# Design review: a minibinder for a moss Bet v I family protein

The target was a Bet v I/major latex protein domain-containing protein from Bryopsida, a class of mosses. The sequence used may represent a single domain.

Target sequence: MPSMEDRRVLDLPLERAWKIGKNSFEILPQLMPEYFESIDLEEGDGGPGSVFVLTMGPAMPGGRGRVVRERVDMRDDDRHKLKHTTIEGGDPRYSSFSSSIKYESGPYRNTTIRTWTAKYTPAPGVWAPPPEDLKGLSEKITETLHNYAAENPDYCAY

The site combined a strand near the target's N terminus with neighbouring loops, and a 64-residue minibinder faced it with its second and third helices.

Starting binder sequence: MLAKIVKGVDIDPESLTALVKFAAGRAVRRARAATGRNPTGEEFLRLFEEEARELLRDYQESRR

Predicted structure:
Amino acid sequence: MPSMEDRRVLDLPLERAWKIGKNSFEILPQLMPEYFESIDLEEGDGGPGSVFVLTMGPAMPGGRGRVVRERVDMRDDDRHKLKHTTIEGGDPRYSSFSSSIKYESGPYRNTTIRTWTAKYTPAPGVWAPPPEDLKGLSEKITETLHNYAAENPDYCAY
Amino acid sequence: MLAKIVKGVDIDPESLTALVKFAAGRAVRRARAATGRNPTGEEFLRLFEEEARELLRDYQESRR
């Protein structure tokens, strides 16, 4: 199964980075409205089996006004790992698309390594390049959340 | 200045890039917290060096 990875070092303690990451759907429409018009919990409590409905903003490549449903497959506080799968409204070039995000202690005190991994299958008979635009989006999301945390020391500070 | 700070330290490129980014961000935030404004060039360089040296100590300690 084809995969792609984006690995970043964050100037945040592990537990804080994890809290920000696992709750990011709650704040991303506020911070990046050009990419996410809204993100709503449609089913579940946010844990495994939950479904989020994302309404994409005008800056989202191929996704202006598009509604995407993401299922949470894993939200593991002990392993600091998230997994989710696009179940509706995804890029038609892929017959399957899932991602995982893992947080682990970084090379400096109070820093974290965030690793985003996408796993995808091209649709039958379709040439589908690696999802570089989603890797770029993951990078922008990470930077936006990191900067917000730096400017808002109380946000997810527990 | 950076060359002097990391002289003689075996540090991988990814960690060095993070060190520079974090030292710069910490320097600006410290200056803003203390004065309410962005640092001058001289203030920034002083704070950057302090933060970079702290990060470098952390890096070396994590490798023991």

The strand supplied target Arg7, Arg8 and Val9, and the loops supplied Asp11 and the stretch from Pro107 to Thr111. All structures were modelled, and every binding outcome was a prediction drawn from them, not a measurement. Each mutant was compared with the template, meaning the best design up to that point.

## Helix 2 along the strand and loops

The first mutant changed glycine 8 to proline and glutamate 14 to aspartate, and computed binding went down. Binder Gly8 lay in a loop with no lasting target contact, while Glu14 on helix 2 formed a salt bridge with target Arg7. The mutant could not be placed reliably on the target. Aspartate's shorter reach or proline's restriction of the loop could have been responsible.

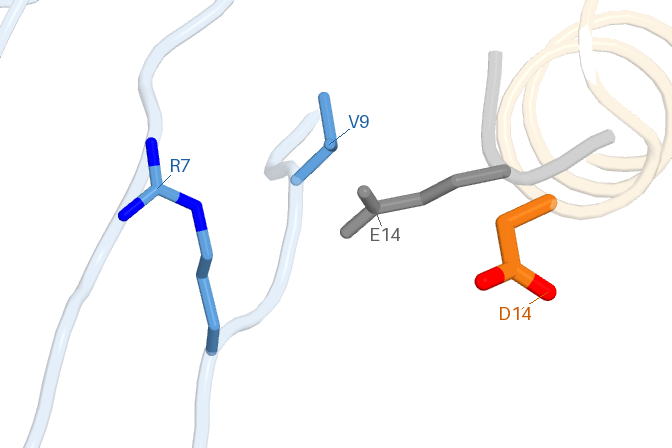
Glutamate 14 to aspartate, with the old side chain in gray, the new one in orange, and target Arg7 and Val9 in blue. Only one of the repeated predictions is pictured each time, with dashes for its possible hydrogen bonds; a bond that most other predictions lack is treated as absent in the text.

Leucine 19 to isoleucine with phenylalanine 22 to threonine was strongly disfavored by the calculation. On helix 2, Leu19 had rested against target Tyr108, and Phe22 had spanned target Val9, Leu10, Asp11, Tyr108 and Thr111. No dependable complex emerged. A small, polar threonine would cover less of that surface, although its effect could not be separated from the isoleucine's.

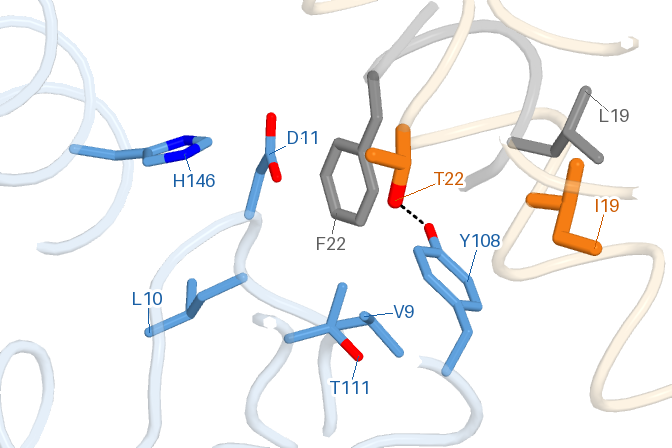
Phenylalanine 22 to threonine and leucine 19 to isoleucine, near target Val9, Asp11 and Tyr108.

The mutant carrying isoleucine 11 to valine and alanine 18 to serine came out behind in the prediction. The binder's loop residue Ile11 had only grazed target Tyr108, whereas Ala18 on helix 2 had sat against target Val9. The new binding position was uncertain. A hydroxyl beside a nonpolar valine may have been costly, as may the smaller loop side chain.

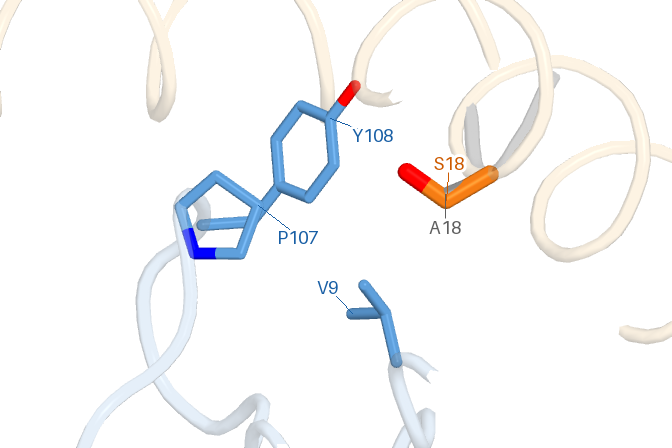
Alanine 18 to serine, with target Val9, Pro107 and Tyr108.

Computed binding fell sharply with arginine 26 to glutamine, arginine 29 to leucine and leucine 55 to isoleucine. Both helix 2 arginines had formed salt bridges with target Asp11, and Arg29 had also touched target Ala150. Leu55 on helix 3 had leaned on target Tyr108. The mutant found no convincing placement, plausibly because neutral side chains could not supply those salt bridges, though the reshaped position 55 may have contributed.

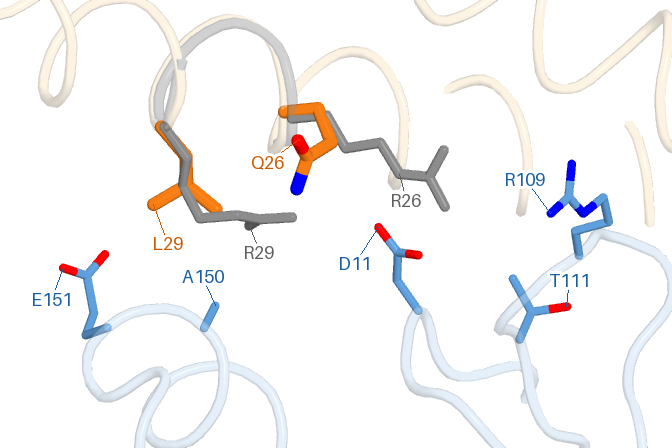
Arginine 29 to leucine and arginine 26 to glutamine, overlaid on the earlier design's pose near target Asp11, Arg109 and Ala150.

Glutamate 14 to leucine, on its own, was expected to help, and this mutant became the template. The salt bridge to target Arg7 gave way to packing against target Val9. Elsewhere, binder Ser15 and Tyr59 gained contact with target Pro107, while binder Phe22 lost target Tyr108 and binder Arg29 lost target Ala150. Exposed salt bridges compete with water, so covering nonpolar strand surface was probably the better trade.

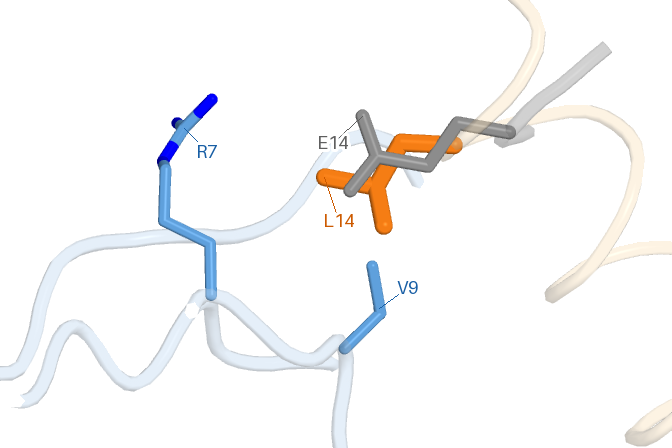
Glutamate 14 to leucine, beside target Arg7 and Val9.

## Charged side chains near target Asp11 and Arg109

Arginine 29 to asparagine left computed binding about level, and the template was kept. Binder Arg29 only brushed target Asp11 in this template, so there was apparently little to lose. Asparagine made no persistent contact, and binder Phe22 regained its packing against target Tyr108.

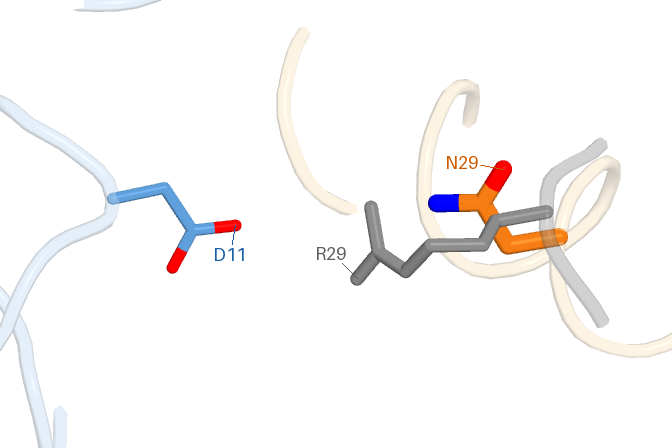
Arginine 29 to asparagine, with target Asp11.

The calculation was similarly indifferent to glutamate 61 to asparagine, which was not retained. Glu61 on helix 3 had formed a salt bridge with target Arg109, and asparagine offered no lasting replacement. That ion pair, near the binder's C terminus, seemed to contribute little.

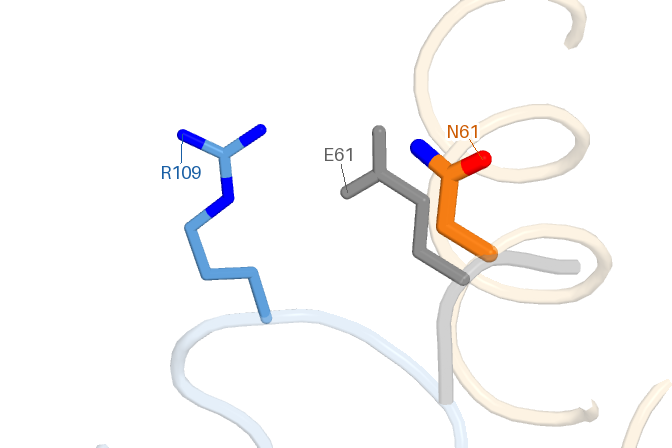
Glutamate 61 to asparagine, with target Arg109.

## The surface between target Val9 and Tyr108

Serine 15 to aspartate, leucine 19 to isoleucine and phenylalanine 22 to leucine together came out far behind in the prediction. Ser15 on helix 2 had touched target Pro107 and made a backbone hydrogen bond with target Tyr108. Binder Leu19 had met the same tyrosine, and Phe22 had covered target Val9 through Asp11 and Thr111. With no trustworthy pose for the mutant, the added charge and the altered packing all remained possible causes.

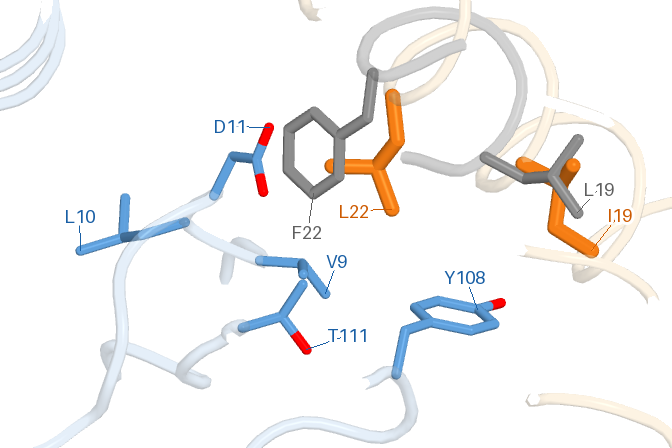
Phenylalanine 22 to leucine and leucine 19 to isoleucine, near target Val9, Asp11 and Tyr108.

Alanine 18 to valine, arginine 26 to leucine and leucine 55 to glutamate were expected to hurt badly. The original residues had met target Val9, Asp11 and Tyr108, respectively, and the mutant had no well-defined placement. Valine may have crowded the strand, leucine could not keep the salt bridge, and glutamate put a charge where a nonpolar side chain had packed.

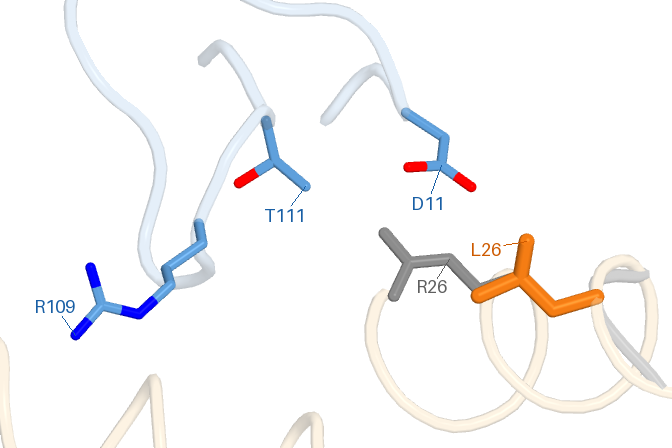
Arginine 26 to leucine, overlaid on the earlier design's pose near target Asp11, Arg109 and Thr111.

Leucine 19 to isoleucine, now alone, sent computed binding steeply down. Where leucine had packed against target Tyr108, the isoleucine mutant yielded no reliable complex. The two residues are isomers, but isoleucine branches next to the backbone, which changes its reach and suits a helix less well. This substitution could have been enough to explain both earlier losses that included it, so those mutants said little about their other substitutions.

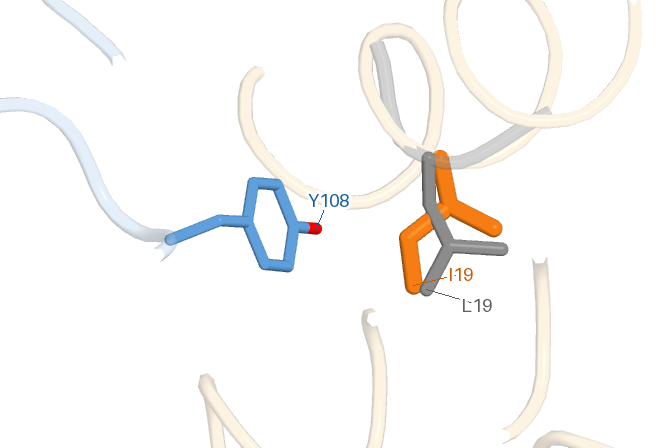
Leucine 19 to isoleucine, beside target Tyr108.

The calculation disfavored leucine 55 to threonine combined with glutamate 61 to proline. Thr55 still touched target Tyr108, but Pro61 gave up the salt bridge to target Arg109, and binder Asp58 lost its packing against Tyr108 and its hydrogen bond to the Arg109 backbone. New contacts from binder Leu14, Ser15 and Gln60 to target Arg8, Tyr108 and Pro107, respectively, did not compensate. Since asparagine at position 61 had been tolerated, distortion of helix 3 or poorer packing by threonine seemed likelier causes than the lost charge.

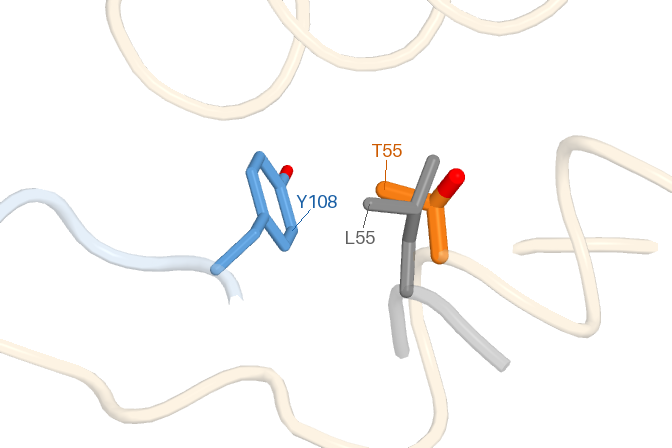
Leucine 55 to threonine, beside target Tyr108.

Phenylalanine 22 to arginine came out far behind in the prediction. The ring had lain across target Val9, Leu10, Asp11 and Thr111, and the mutant could not be positioned with confidence. Despite the nearby aspartate, this partly nonpolar patch apparently did not suit a long, charged side chain.

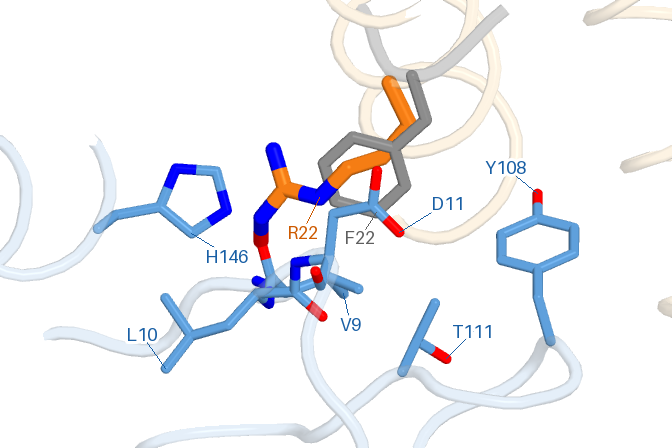
Phenylalanine 22 to arginine, with target Val9, Leu10, Asp11 and Thr111.

With phenylalanine 22 to isoleucine and glutamine 60 to lysine, computed binding went up, and both substitutions entered the template. Of the ring's former partners, Ile22 kept only target Asp11. Position 60 on helix 3 had no stable target contact before or after. The contacts did not explain the gain, and neither substitution could be credited alone.

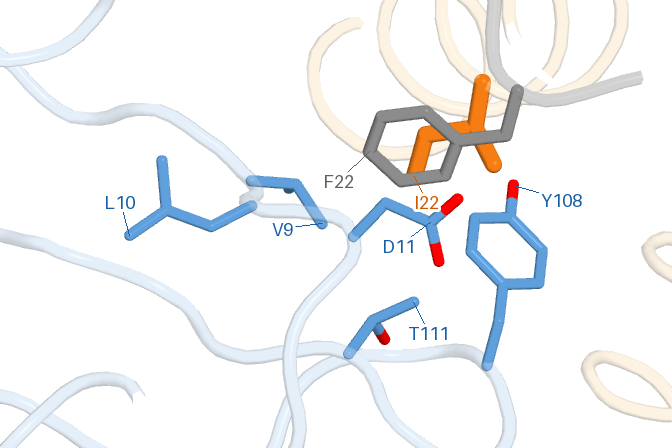
Phenylalanine 22 to isoleucine, with target Val9, Leu10, Asp11 and Thr111.

## The target loop from Pro107 to Arg109 and its surroundings

Leucine 14 to aspartate, serine 15 to phenylalanine and isoleucine 22 to phenylalanine were heavily disfavored by the calculation. Asp14 exchanged packing against target Arg7 and Val9 for a salt bridge with Arg7. Phe15 kept serine's contacts and added target Arg7, Val9 and Ile113, while Phe22 recovered its original broad footprint. A wider set of contacts therefore did not ensure better predicted binding. The loss of Leu14 or strain from the bulky Phe15 may have outweighed it.

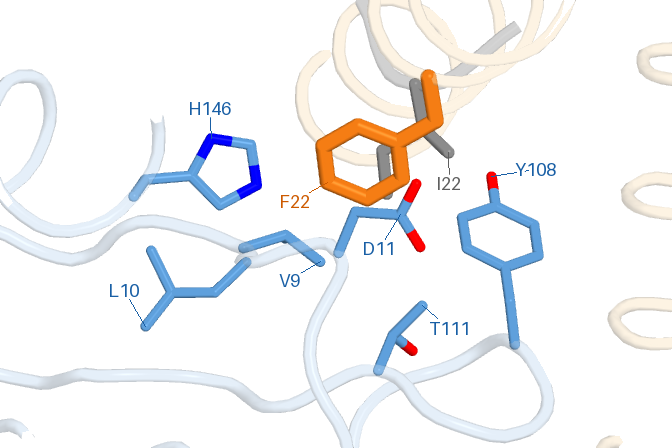
Isoleucine 22 to phenylalanine, near target Val9, Asp11, Tyr108 and Thr111.

Serine 15 to threonine with lysine 21 to glycine was expected to hurt. Thr15 preserved the contact with target Pro107 and the backbone hydrogen bond, and added packing against target Tyr108. Gly21 made no lasting contact and removed a positive charge near target Arg8. Those changes looked harmless, so the cost may have come from helix 2 itself, as glycine in particular tends to destabilize helices.

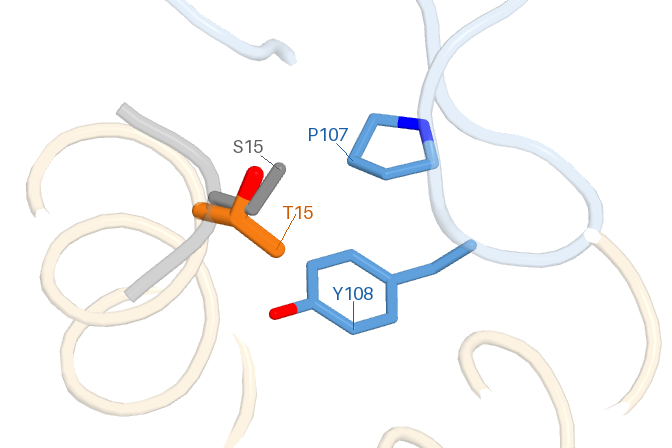
Serine 15 to threonine, beside target Pro107 and Tyr108.

Glycine 41 to aspartate, phenylalanine 48 to tryptophan and aspartate 58 to phenylalanine, all on helix 3, came out ahead in the prediction and were carried into the template. Positions 41 and 48 had no steady hold on the target in either form. Phe58 gave up aspartate's salt bridge and backbone hydrogen bond with target Arg109, but kept the packing against Tyr108 and Arg109 and extended it to Pro107. Binder Arg26 gained a hydrogen bond to the Arg109 backbone. Aromatic coverage of the loop was a plausible benefit, although the other substitutions could have acted through the binder's fold.

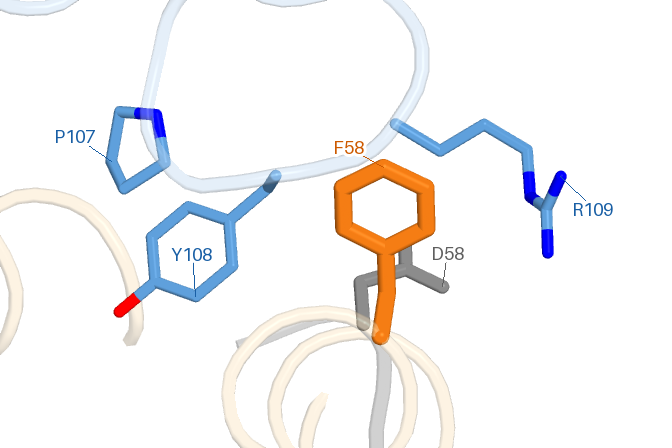
Aspartate 58 to phenylalanine, with target Pro107, Tyr108 and Arg109.

Computed binding dropped greatly with leucine 19 to asparagine and phenylalanine 58 to isoleucine. The polar Asn19 scarcely reached target Tyr108, and Ile58 kept target Tyr108 and Arg109 but lost Pro107. Binder Arg26 also lost its packing against target Asp11 and its hydrogen bond to the loop. Binder Leu14 gained contact with target Ile113, and binder Arg32 a salt bridge with target Glu151, but these apparently could not offset the thinner packing around the loop.

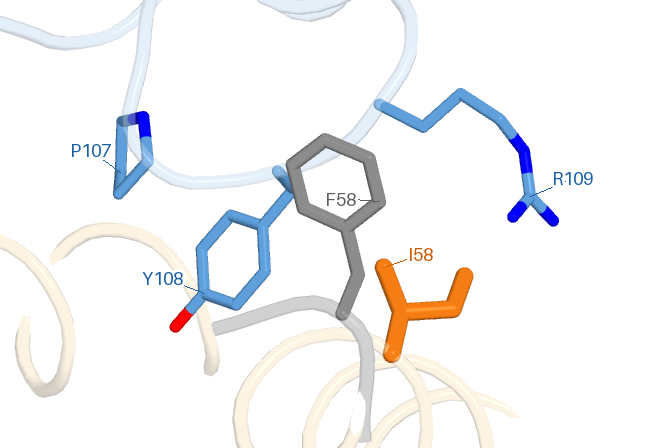
Phenylalanine 58 to isoleucine, with target Pro107, Tyr108 and Arg109.

The calculation strongly disfavored leucine 16 to alanine, arginine 26 to lysine and leucine 55 to tryptophan. Leu16 on helix 2 had just skimmed target Tyr108, binder Leu55 had packed against it, and binder Arg26 had linked target Asp11 with the Arg109 backbone. The mutant's placement was unresolved. Lysine kept the charge but lacked arginine's broad hydrogen-bonding group, and tryptophan may have been too large beside the tyrosine.

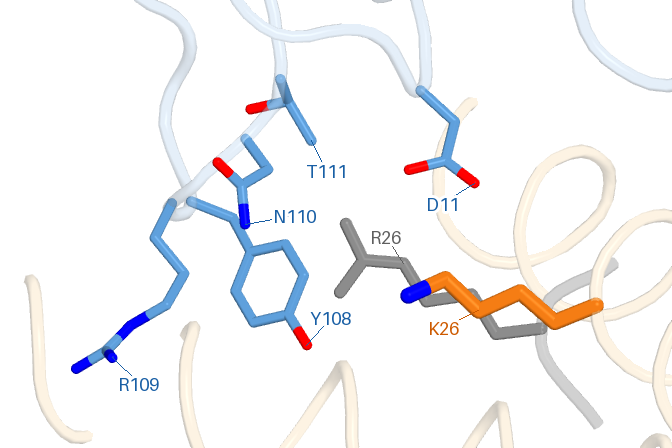
Arginine 26 to lysine, near target Asp11, Arg109 and Thr111.

Leucine 14 to histidine, serine 15 to glycine and phenylalanine 58 to glutamine fell far behind in the prediction. His14 lost target Val9 and hardly met Arg7. Gly15 kept only the backbone hydrogen bond with target Tyr108, and Gln58 engaged only target Arg109, through packing and a backbone hydrogen bond. Binder Tyr59 also lost target Pro107, and binder Arg26 its bond to the loop. Uncovering nonpolar surface on both strand and loop was the likely cost.

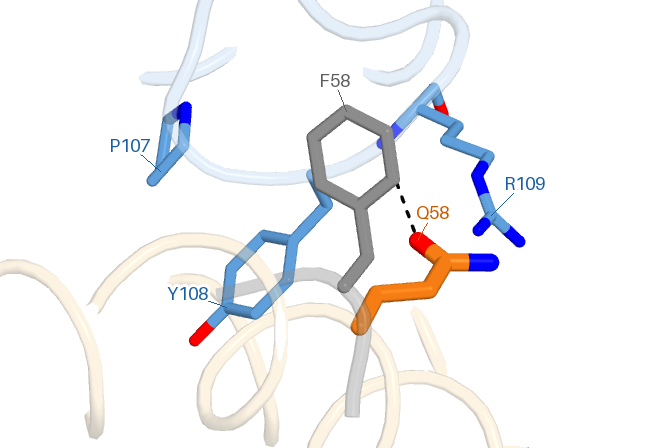
Phenylalanine 58 to glutamine, with target Pro107, Tyr108 and Arg109.

## The interface as a whole

The best design was the last template, which came out far ahead of the start in the prediction and had a confidently modelled interface. It carried glutamate 14 to leucine, phenylalanine 22 to isoleucine, glycine 41 to aspartate, phenylalanine 48 to tryptophan, aspartate 58 to phenylalanine and glutamine 60 to lysine.

Final binder sequence: MLAKIVKGVDIDPLSLTALVKIAAGRAVRRARAATGRNPTDEEFLRLWEEEARELLRFYKESRR

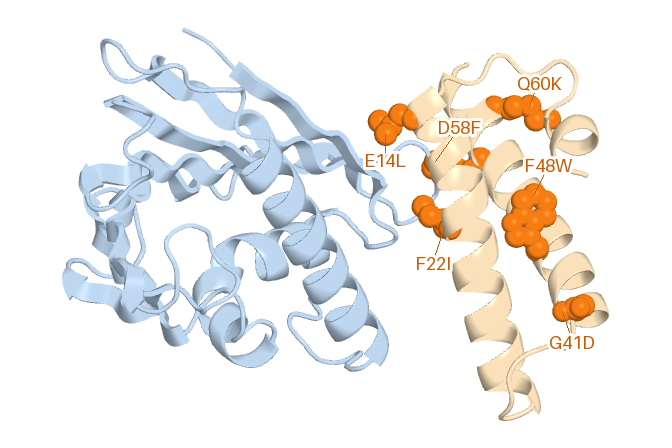
The whole final complex, with the target in pale blue, the binder in pale orange and side chains that differ from the start as orange spheres.

The predictions favored a binder that surrounded target Tyr108 with nonpolar and aromatic side chains: Leu19, Leu55, Phe58 and Tyr59, the last two also covering target Pro107. Leu19 had the clearest shape requirement, since even isoleucine was strongly disfavored. Along the strand, the calculation preferred leucine to glutamate at binder position 14, and the small Ala18 stayed against target Val9. Binder Ser15 and Arg26 supplied polar links to the loop, and Arg26 and Ile22 met target Asp11. Apart from positions 14 and 19, the support for these choices came from modelled contacts and combined substitutions, so it was less certain.

The predictions argued directly against isoleucine at binder position 19 and arginine at 22. More tentatively, they argued against replacing Arg26 or Leu55, putting smaller side chains in place of Phe58, or introducing glycine or proline into the contacting helices. The charges at binder positions 29 and 61 were dispensable when tested. Overall, the calculation favored well-fitted nonpolar coverage of target Val9, Pro107 and Tyr108 over additional salt bridges.